Designing a minibinder for ribosome-binding factor A

The target is ribosome-binding factor A from the Patescibacteria group.

Target sequence: MTQRQEKVTELLKSLAAQFLQNESNYTSLITVTSADVSKDLKRATIFITVYPTAGEESALNFVKRKRKDFKSFAKSKLKMKSVPFFDFEIDKGEKNRQRIDEISKESRS

Starting binder sequence: SVDYRRRLRELGMDQEERHAIYSFQNEESARRFARLLLREKGIPEADRPRLTRKLMAIAEAYRASGGSEEGFLEAARRVREVLAEVAEIRRRLQ

Predicted starting complex, target first:
Amino acid sequence: MTQRQEKVTELLKSLAAQFLQNESNYTSLITVTSADVSKDLKRATIFITVYPTAGEESALNFVKRKRKDFKSFAKSKLKMKSVPFFDFEIDKGEKNRQRIDEISKESRS
Amino acid sequence: SVDYRRRLRELGMDQEERHAIYSFQNEESARRFARLLLREKGIPEADRPRLTRKLMAIAEAYRASGGSEEGFLEAARRVREVLAEVAEIRRRLQ
Repeated sequence: MTQRQEKVTELLKSLAAQFLQNESNYTSLITVTSADVSKDLKRATIFITVYPTAGEESALNFVKRKRKDFKSFAKSKLKMKSVPFFDFEIDKGEKNRQRIDEISKESRS
Repeated sequence: SVDYRRRLRELGMDQEERHAIYSFQNEESARRFARLLLREKGIPEADRPRLTRKLMAIAEAYRASGGSEEGFLEAARRVREVLAEVAEIRRRLQ
């Protein structure tokens, strides 16, 4: 990951945590754990965890509805000419690596 | 960048331990985690203030460390102790 990607990644994690702090309801806790930013800085995925686990689907749907609002928030806070398109995903750790591995295996032929 | 998720897995932390650590980034999220945890585990109301204070103290110490590796490892150890106490209280209720 480039030095610029690393800086943008850390900023986006901080901004997402800040943004979501006041958006969660009292029935679940949404926490930002990581972010992946593409090399061209055009796309970013914010990874979250949800406690308790029973609220995971509802919380994910909630934050996905807030993608445009988060983009506007991030744009107001960042001194970037363009801000990435954002998505939110549940941080399952192994899922992102496992999906990539599975795609690679299927395309062997 | 630092792979926070990998460090948590290397310590063998389960999902609740990880949520506790993630929540320690600020006072509000730590307080919400404590409330939700103790409700989810069915901890008696009489025990909740004490356990909440323990979790909040760990979170405060972690933030004071600046999120250092040493602070992270200490917070992880202390969280495990509190969660073990919660599990013991829950067992007594069964």

Every structure and every effect on binding described here is a computer prediction, not a measurement.

What happens when the binder's second helix takes E16Y and S23D together? This mutant is predicted to bind far worse than the starting design, which remains the baseline. Binder E16 hydrogen bonds to target Y51, while binder S23 only grazes target L29. The mutant cannot be placed reliably on the target. Losing the glutamate's hydrogen bond or putting a charge beside a leucine could each be costly, but their effects cannot be separated here.

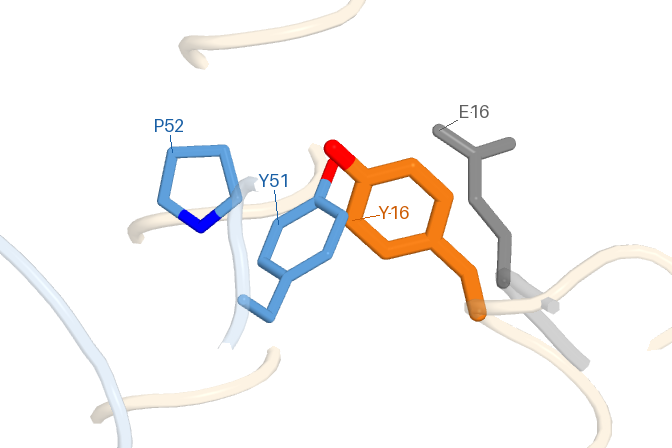
E16Y is overlaid on the baseline pose near target Y51 and P52, with the old side chain gray, the new one orange and target residues blue. Dashes in these pictures mark polar contacts in a single prediction; only those that persist from model to model count as bonds in the text.

Does E74A, in the binder's fifth helix, make a difference? The mutant ranks about the same and is not kept. Neither glutamate nor alanine makes a lasting contact with the target, which probably explains the indifference. Elsewhere, binder R35 stops resting against target Y26, at no evident cost.

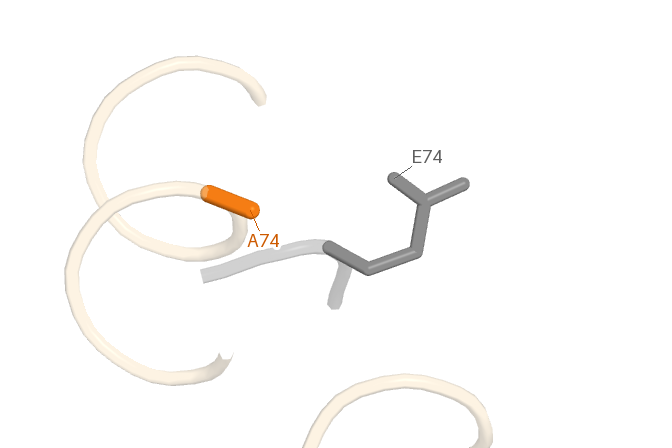
E74A is shown with no target residue near enough to draw.

How does the binder respond to H19T in its second helix? Predicted binding is essentially unchanged, and the baseline stands. The histidine hydrogen bonds to the backbone of target V50 and lies against target Y51, whereas threonine keeps only the Y51 contact. The binder shifts: its Q15 trades a hydrogen bond with target T53 for one with the V50 backbone, and its E40 settles against target Y51 and P52. These adjustments may make up for the loss.

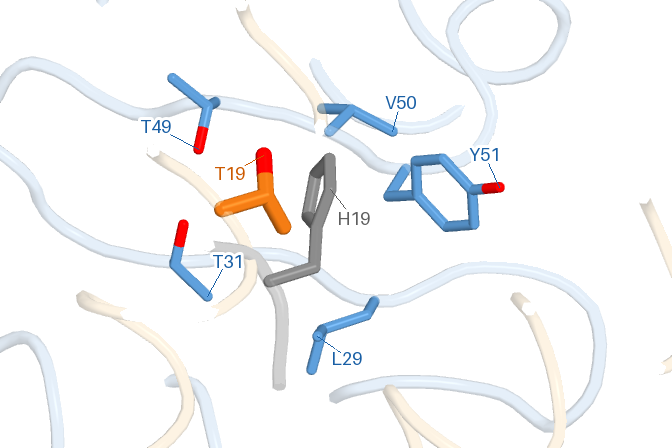
H19T is shown with target L29, T31, T49, V50 and Y51.

What about H19R combined with E40R in the binder's third helix? The modelled interaction gets much weaker, so both are dropped. In the baseline, binder H19 engages target V50 and Y51, and binder E40 lightly brushes target Y51 and P52. No dependable bound arrangement emerges for the mutant. Long, positive side chains may fit poorly around this uncharged patch, though this mutant cannot apportion the blame.

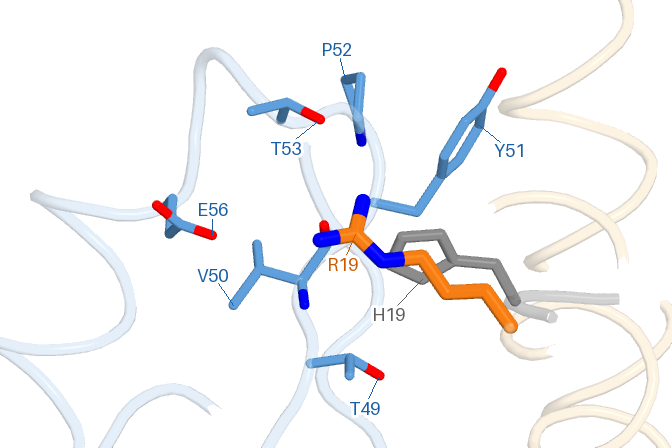
H19R is overlaid on the baseline pose near target T49 through T53 and E56.

Can histidine stand in for leucine in the third helix, as L36H? The substitution is predicted to weaken binding greatly, and leucine stays. Binder L36 nestles among target T27, S28, L29 and Y51, while the mutant's position on the target is uncertain. A flat, polar ring is probably a poor replacement for a branched hydrocarbon in a spot bordered by leucine and tyrosine.

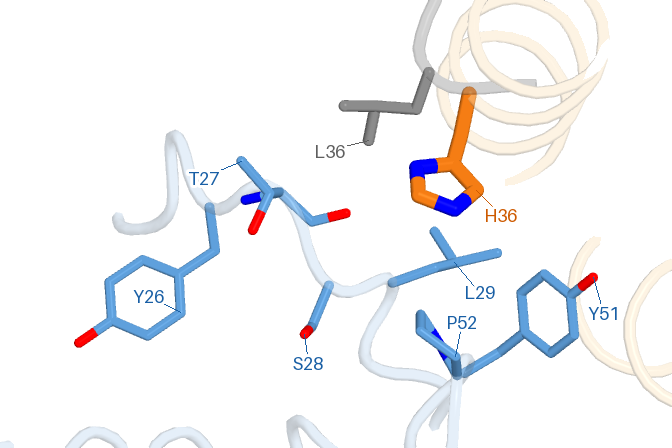
L36H is shown among target Y26 through L29, Y51 and P52.

How does a larger ring fare at binder position 19, with H19W? This mutant ranks worse and is set aside. It has no trustworthy placement, so its contacts are unknown. Tryptophan may be too bulky for the space where histidine meets the target's V50 backbone and Y51, a reading consistent with the tolerance of the smaller threonine.

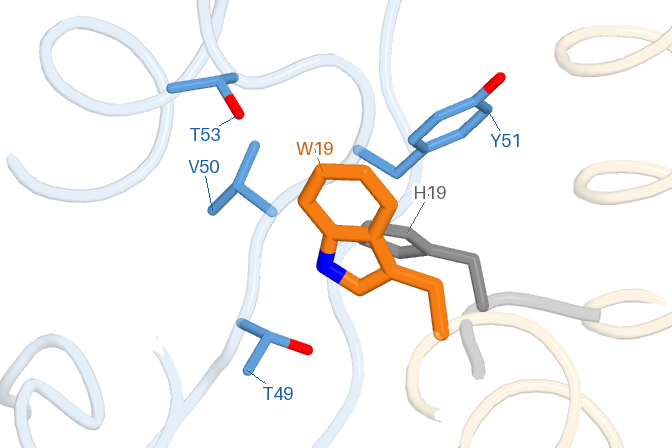
H19W is shown beside target T49, V50, Y51 and T53.

What does an extra methyl group do in the third helix, through S29T? The mutant is predicted to bind about as well as the baseline and is not adopted. Serine hardly reaches target L29, whereas threonine packs against it. Binder R32 gains a hydrogen bond to the target's S28 backbone, but binder H19 loses its bond to target V50, and binder R18 comes near the like charge of target R97. The gains and losses may cancel.

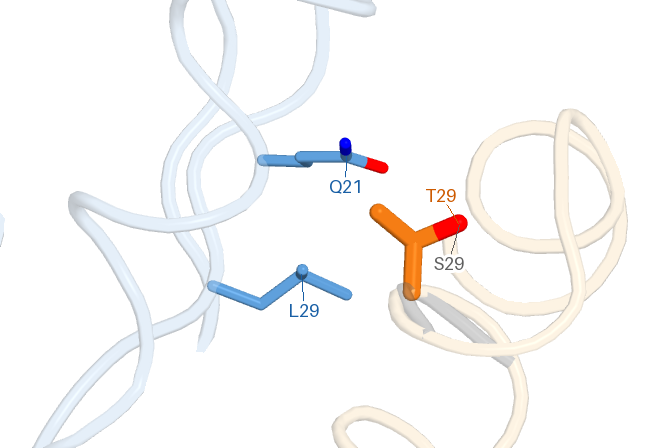
S29T is shown near target Q21 and L29, with the old binder overlaid on the new pose.

What follows from pairing Y22R in the second helix with R32Q in the third? The pair is predicted to strengthen binding, and this mutant becomes the baseline. Binder Y22 lies against target T31 and T33, while the arginine replacing it forms a salt bridge with target E94. Binder R32 hydrogen bonds to target S24 and the Q21 backbone and leans on target L29, but glutamine only skims that region.

Elsewhere, binder R39 gains a hydrogen bond to the target's T27 backbone, binder E40 meets target P52, and binder H19 loses its bond to target V50. The new charge pair is a plausible source of the gain, but neither substitution is tested alone.

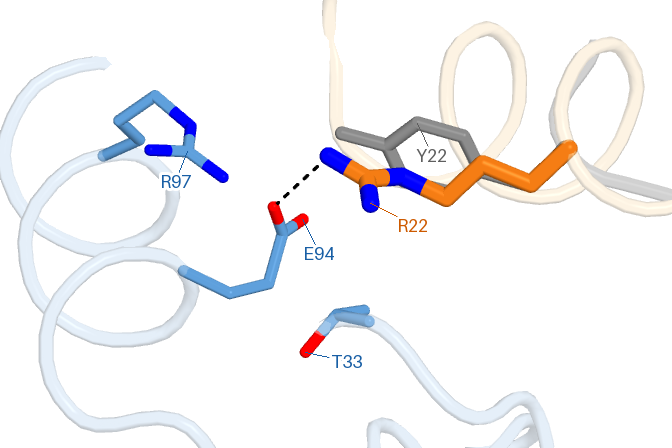
Y22R is shown near target T33, E94 and R97, with the old binder overlaid on the new pose.

What if the new glutamine gives way to an aromatic residue, as Q32Y? The modelled interaction gets weaker, so glutamine is retained. Tyrosine packs against target S24, which glutamine only grazes, but binder R35 loses its hydrogen bond to the backbone of target Y26. The rigid ring may disturb the way the third helix sits along this target loop.

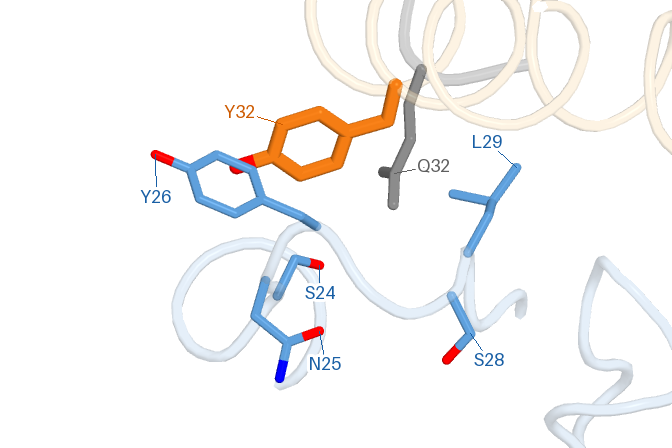
Q32Y is shown with target S24, N25, Y26, S28 and L29.

How does S29M compare with the baseline? It is predicted to bind better and is carried forward. Methionine packs against target L29, which serine scarcely reaches. Binder H19 also gains contact with target V50, while binder R39 gives up its hydrogen bond to target T27. Threonine reaches the same leucine without benefit in the earlier baseline, so methionine's longer, flexible, nonpolar side chain may cover it more effectively.

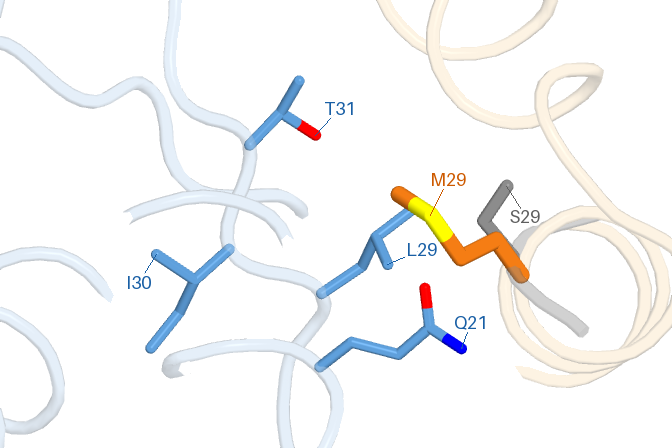
S29M is shown with target Q21, L29, I30 and T31.

What does reversing a charge in the second helix do, with E16R? It is predicted to diminish binding sharply and is rejected. Binder E16 both hydrogen bonds to target Y51 and rests against it, and the arginine mutant finds no convincing place to dock. Glutamate can accept a hydrogen bond from a tyrosine hydroxyl, whereas the arginine side chain cannot. Together with the earlier mutant containing E16Y, this suggests that the carboxylate matters.

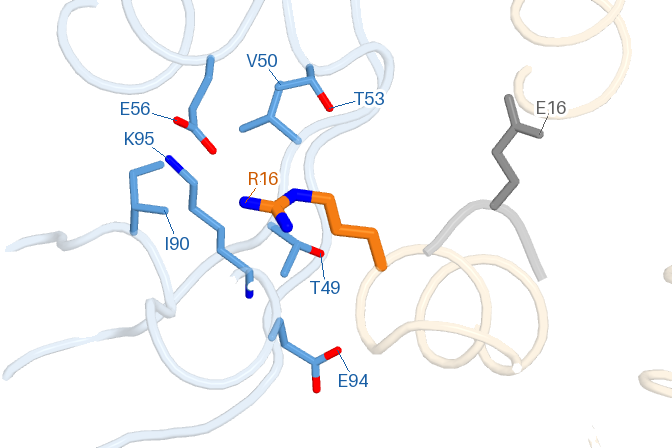
E16R is overlaid on the baseline pose, with target residues including V50, T53, E56, E94 and K95.

Does R5M, in the binder's first helix, alter the picture? The ranking hardly moves, and arginine stays. In this baseline, binder R5 only brushes target G93, E94 and R97, and methionine just grazes E94. Exchanging one marginal contact for another seems to matter little.

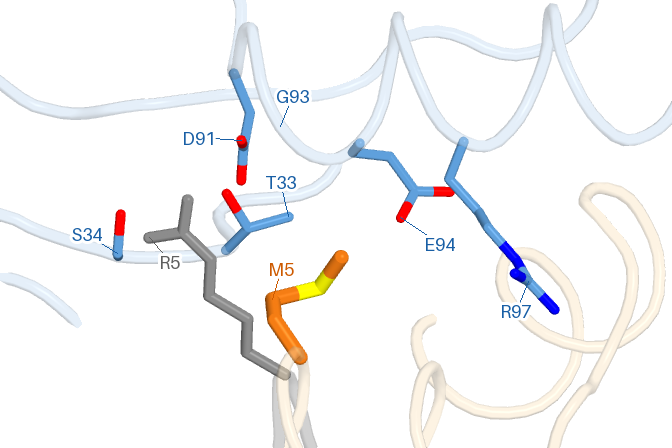
R5M is shown with target residues including D91, G93, E94 and R97.

What does E40R do on its own? The mutant is predicted to bind worse, leaving the baseline unchanged. Binder E40 sits against target P52, whereas arginine makes only glancing contact with target Y51 and P52. Binder Q32 also loses a hydrogen bond to the backbone of target N25. A looser fit along the third helix is a likely explanation.

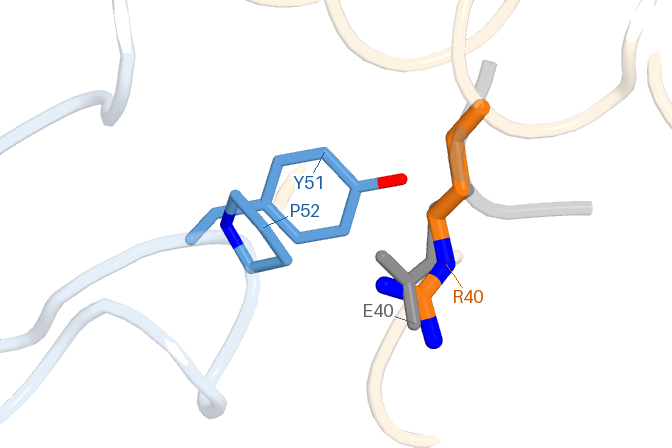
E40R is shown beside target Y51 and P52.

And what of G12N, in the loop after the binder's first helix? The modelled interaction stays about as strong, and the substitution is not kept. Neither residue holds a steady contact with the target, so the added amide apparently has no partner there to exploit.

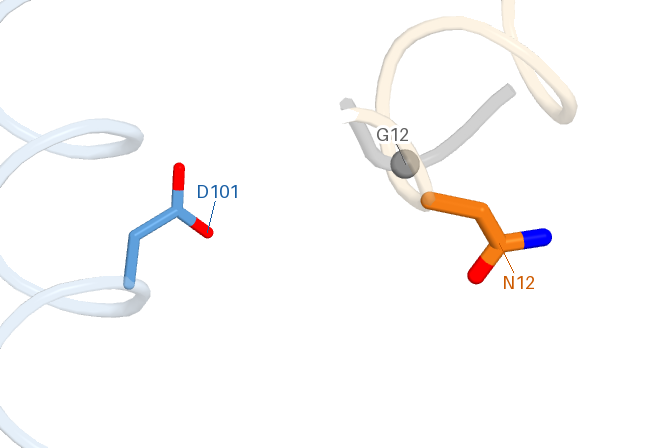
G12N is shown with target D101.

How does H19W behave alongside D14E, a substitution in that same loop? The combination ranks far worse and is discarded. Binder D14 is only at the fringe of target Q98 and K105, but binder H19 now fits against target T49, V50 and Y51. The mutant yields no reliable complex. Tryptophan's bulk is again a suspect, although the baseline has changed since H19W was tried alone, so the larger drop cannot be assigned to D14E.

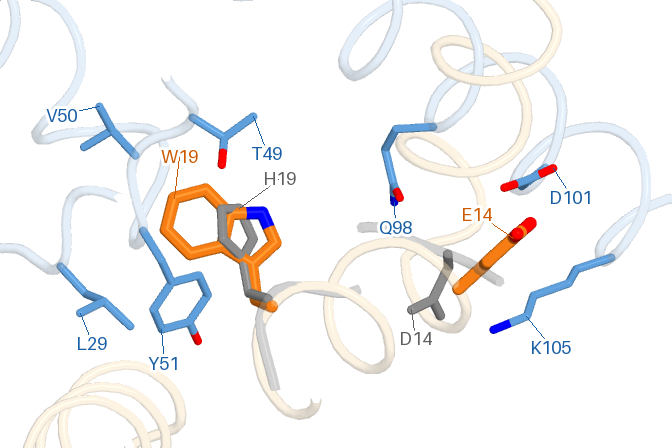
H19W and D14E are overlaid on the baseline pose, with target residues including T49, V50, Y51, Q98 and K105.

What comes of L8F in the first helix? It is predicted to boost binding and joins the baseline. Leucine has no lasting contact with the target, and phenylalanine only just reaches target E94, while binder R18 loses a salt bridge to that same residue. These contacts do not explain the gain.

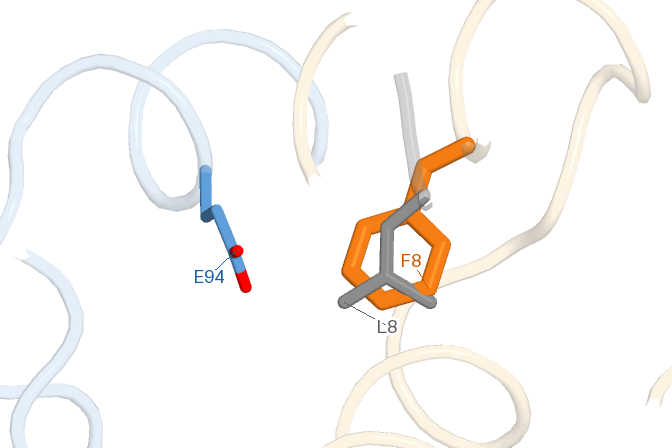
L8F is shown near target E94.

How do the neighbouring substitutions R35L and L36V play out in the third helix? Together they are predicted to weaken binding, and neither is kept. Leucine at binder position 35 still lies against target Y26 but cannot make arginine's hydrogen bond to its backbone. Valine at position 36 keeps target S28 and Y51 but no longer reaches T27 or L29. Binder Q32 also switches a hydrogen bond from the target's S28 backbone to S24. Both the lost arginine bond and valine's shorter reach may contribute.

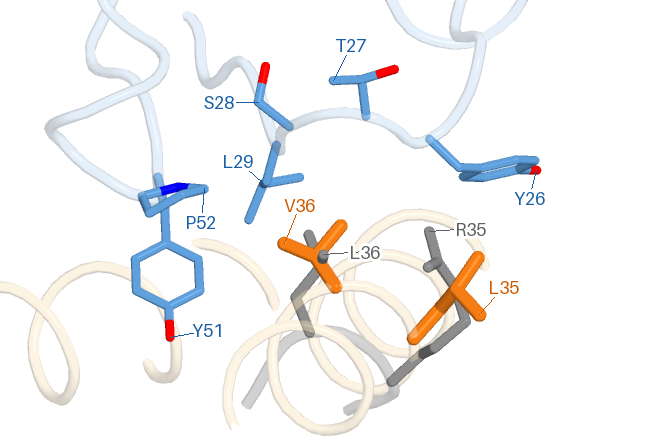
R35L and L36V are shown with target Y26 through L29, Y51 and P52.

What happens with N26Q, in the loop before the binder's third helix, together with E40I? This mutant is predicted to bind much worse, so the baseline holds. Binder N26 hydrogen bonds to target Q21 and binder E40 rests on target P52, but how the mutant would sit is unclear. A longer amide might misplace the hydrogen bond, or branched isoleucine might fit poorly beside the proline. The pair does not distinguish these possibilities.

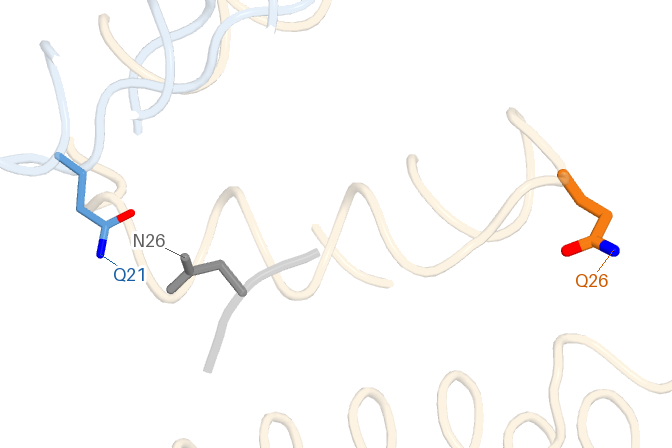
N26Q is overlaid on the baseline pose beside target Q21.

The best design overall carries L8F, Y22R, S29M and R32Q. It ranks far better than the start, and its interface is predicted with confidence.

Final binder sequence: SVDYRRRFRELGMDQEERHAIRSFQNEEMARQFARLLLREKGIPEADRPRLTRKLMAIAEAYRASGGSEEGFLEAARRVREVLAEVAEIRRRLQ

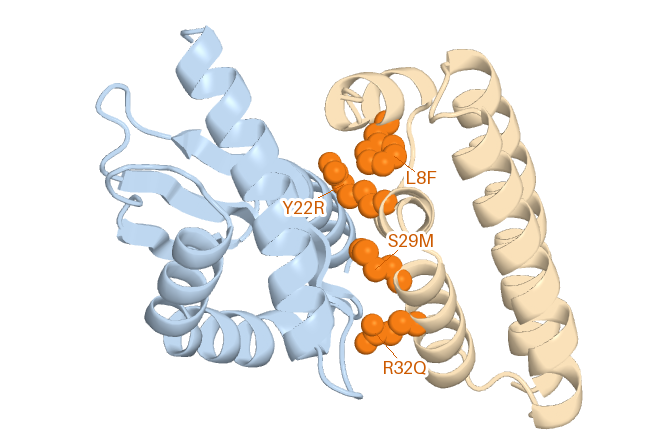
The whole final complex is shown with the target pale blue, the binder pale orange and the side chains that differ from the start as orange spheres.

The predictions favor a binder whose second and third helices cover target L29 and Y51 with mostly nonpolar side chains. Binder L36 and F33 span both residues, L37 adds contact with Y51, and M29 covers target L29 and T31. The mutants support leucine at binder position 36 and a long, nonpolar side chain at 29, while the case for F33 and L37 rests on contacts alone. Around target Y51 and P52, the favored binder residues are glutamate at 16, a modestly sized histidine or threonine at 19, and glutamate at 40.

Polar contacts border this patch. Binder N26 and E28 hydrogen bond to target Q21, and binder Q32 and R35 to the backbone of the target loop from N25 to S28. Binder R22, favored in combination with Q32, pairs with target E94. Binder R5 pairs with target D91, though methionine is tolerated there in an earlier baseline, and phenylalanine is favored at binder position 8 for reasons the contacts leave open.

The predictions argue against arginine at binder positions 16 and 40, tryptophan at 19, tyrosine at 32 and a polar ring at 36. They show little to gain from the substitutions at 12 and 74, which make no steady contact with the target.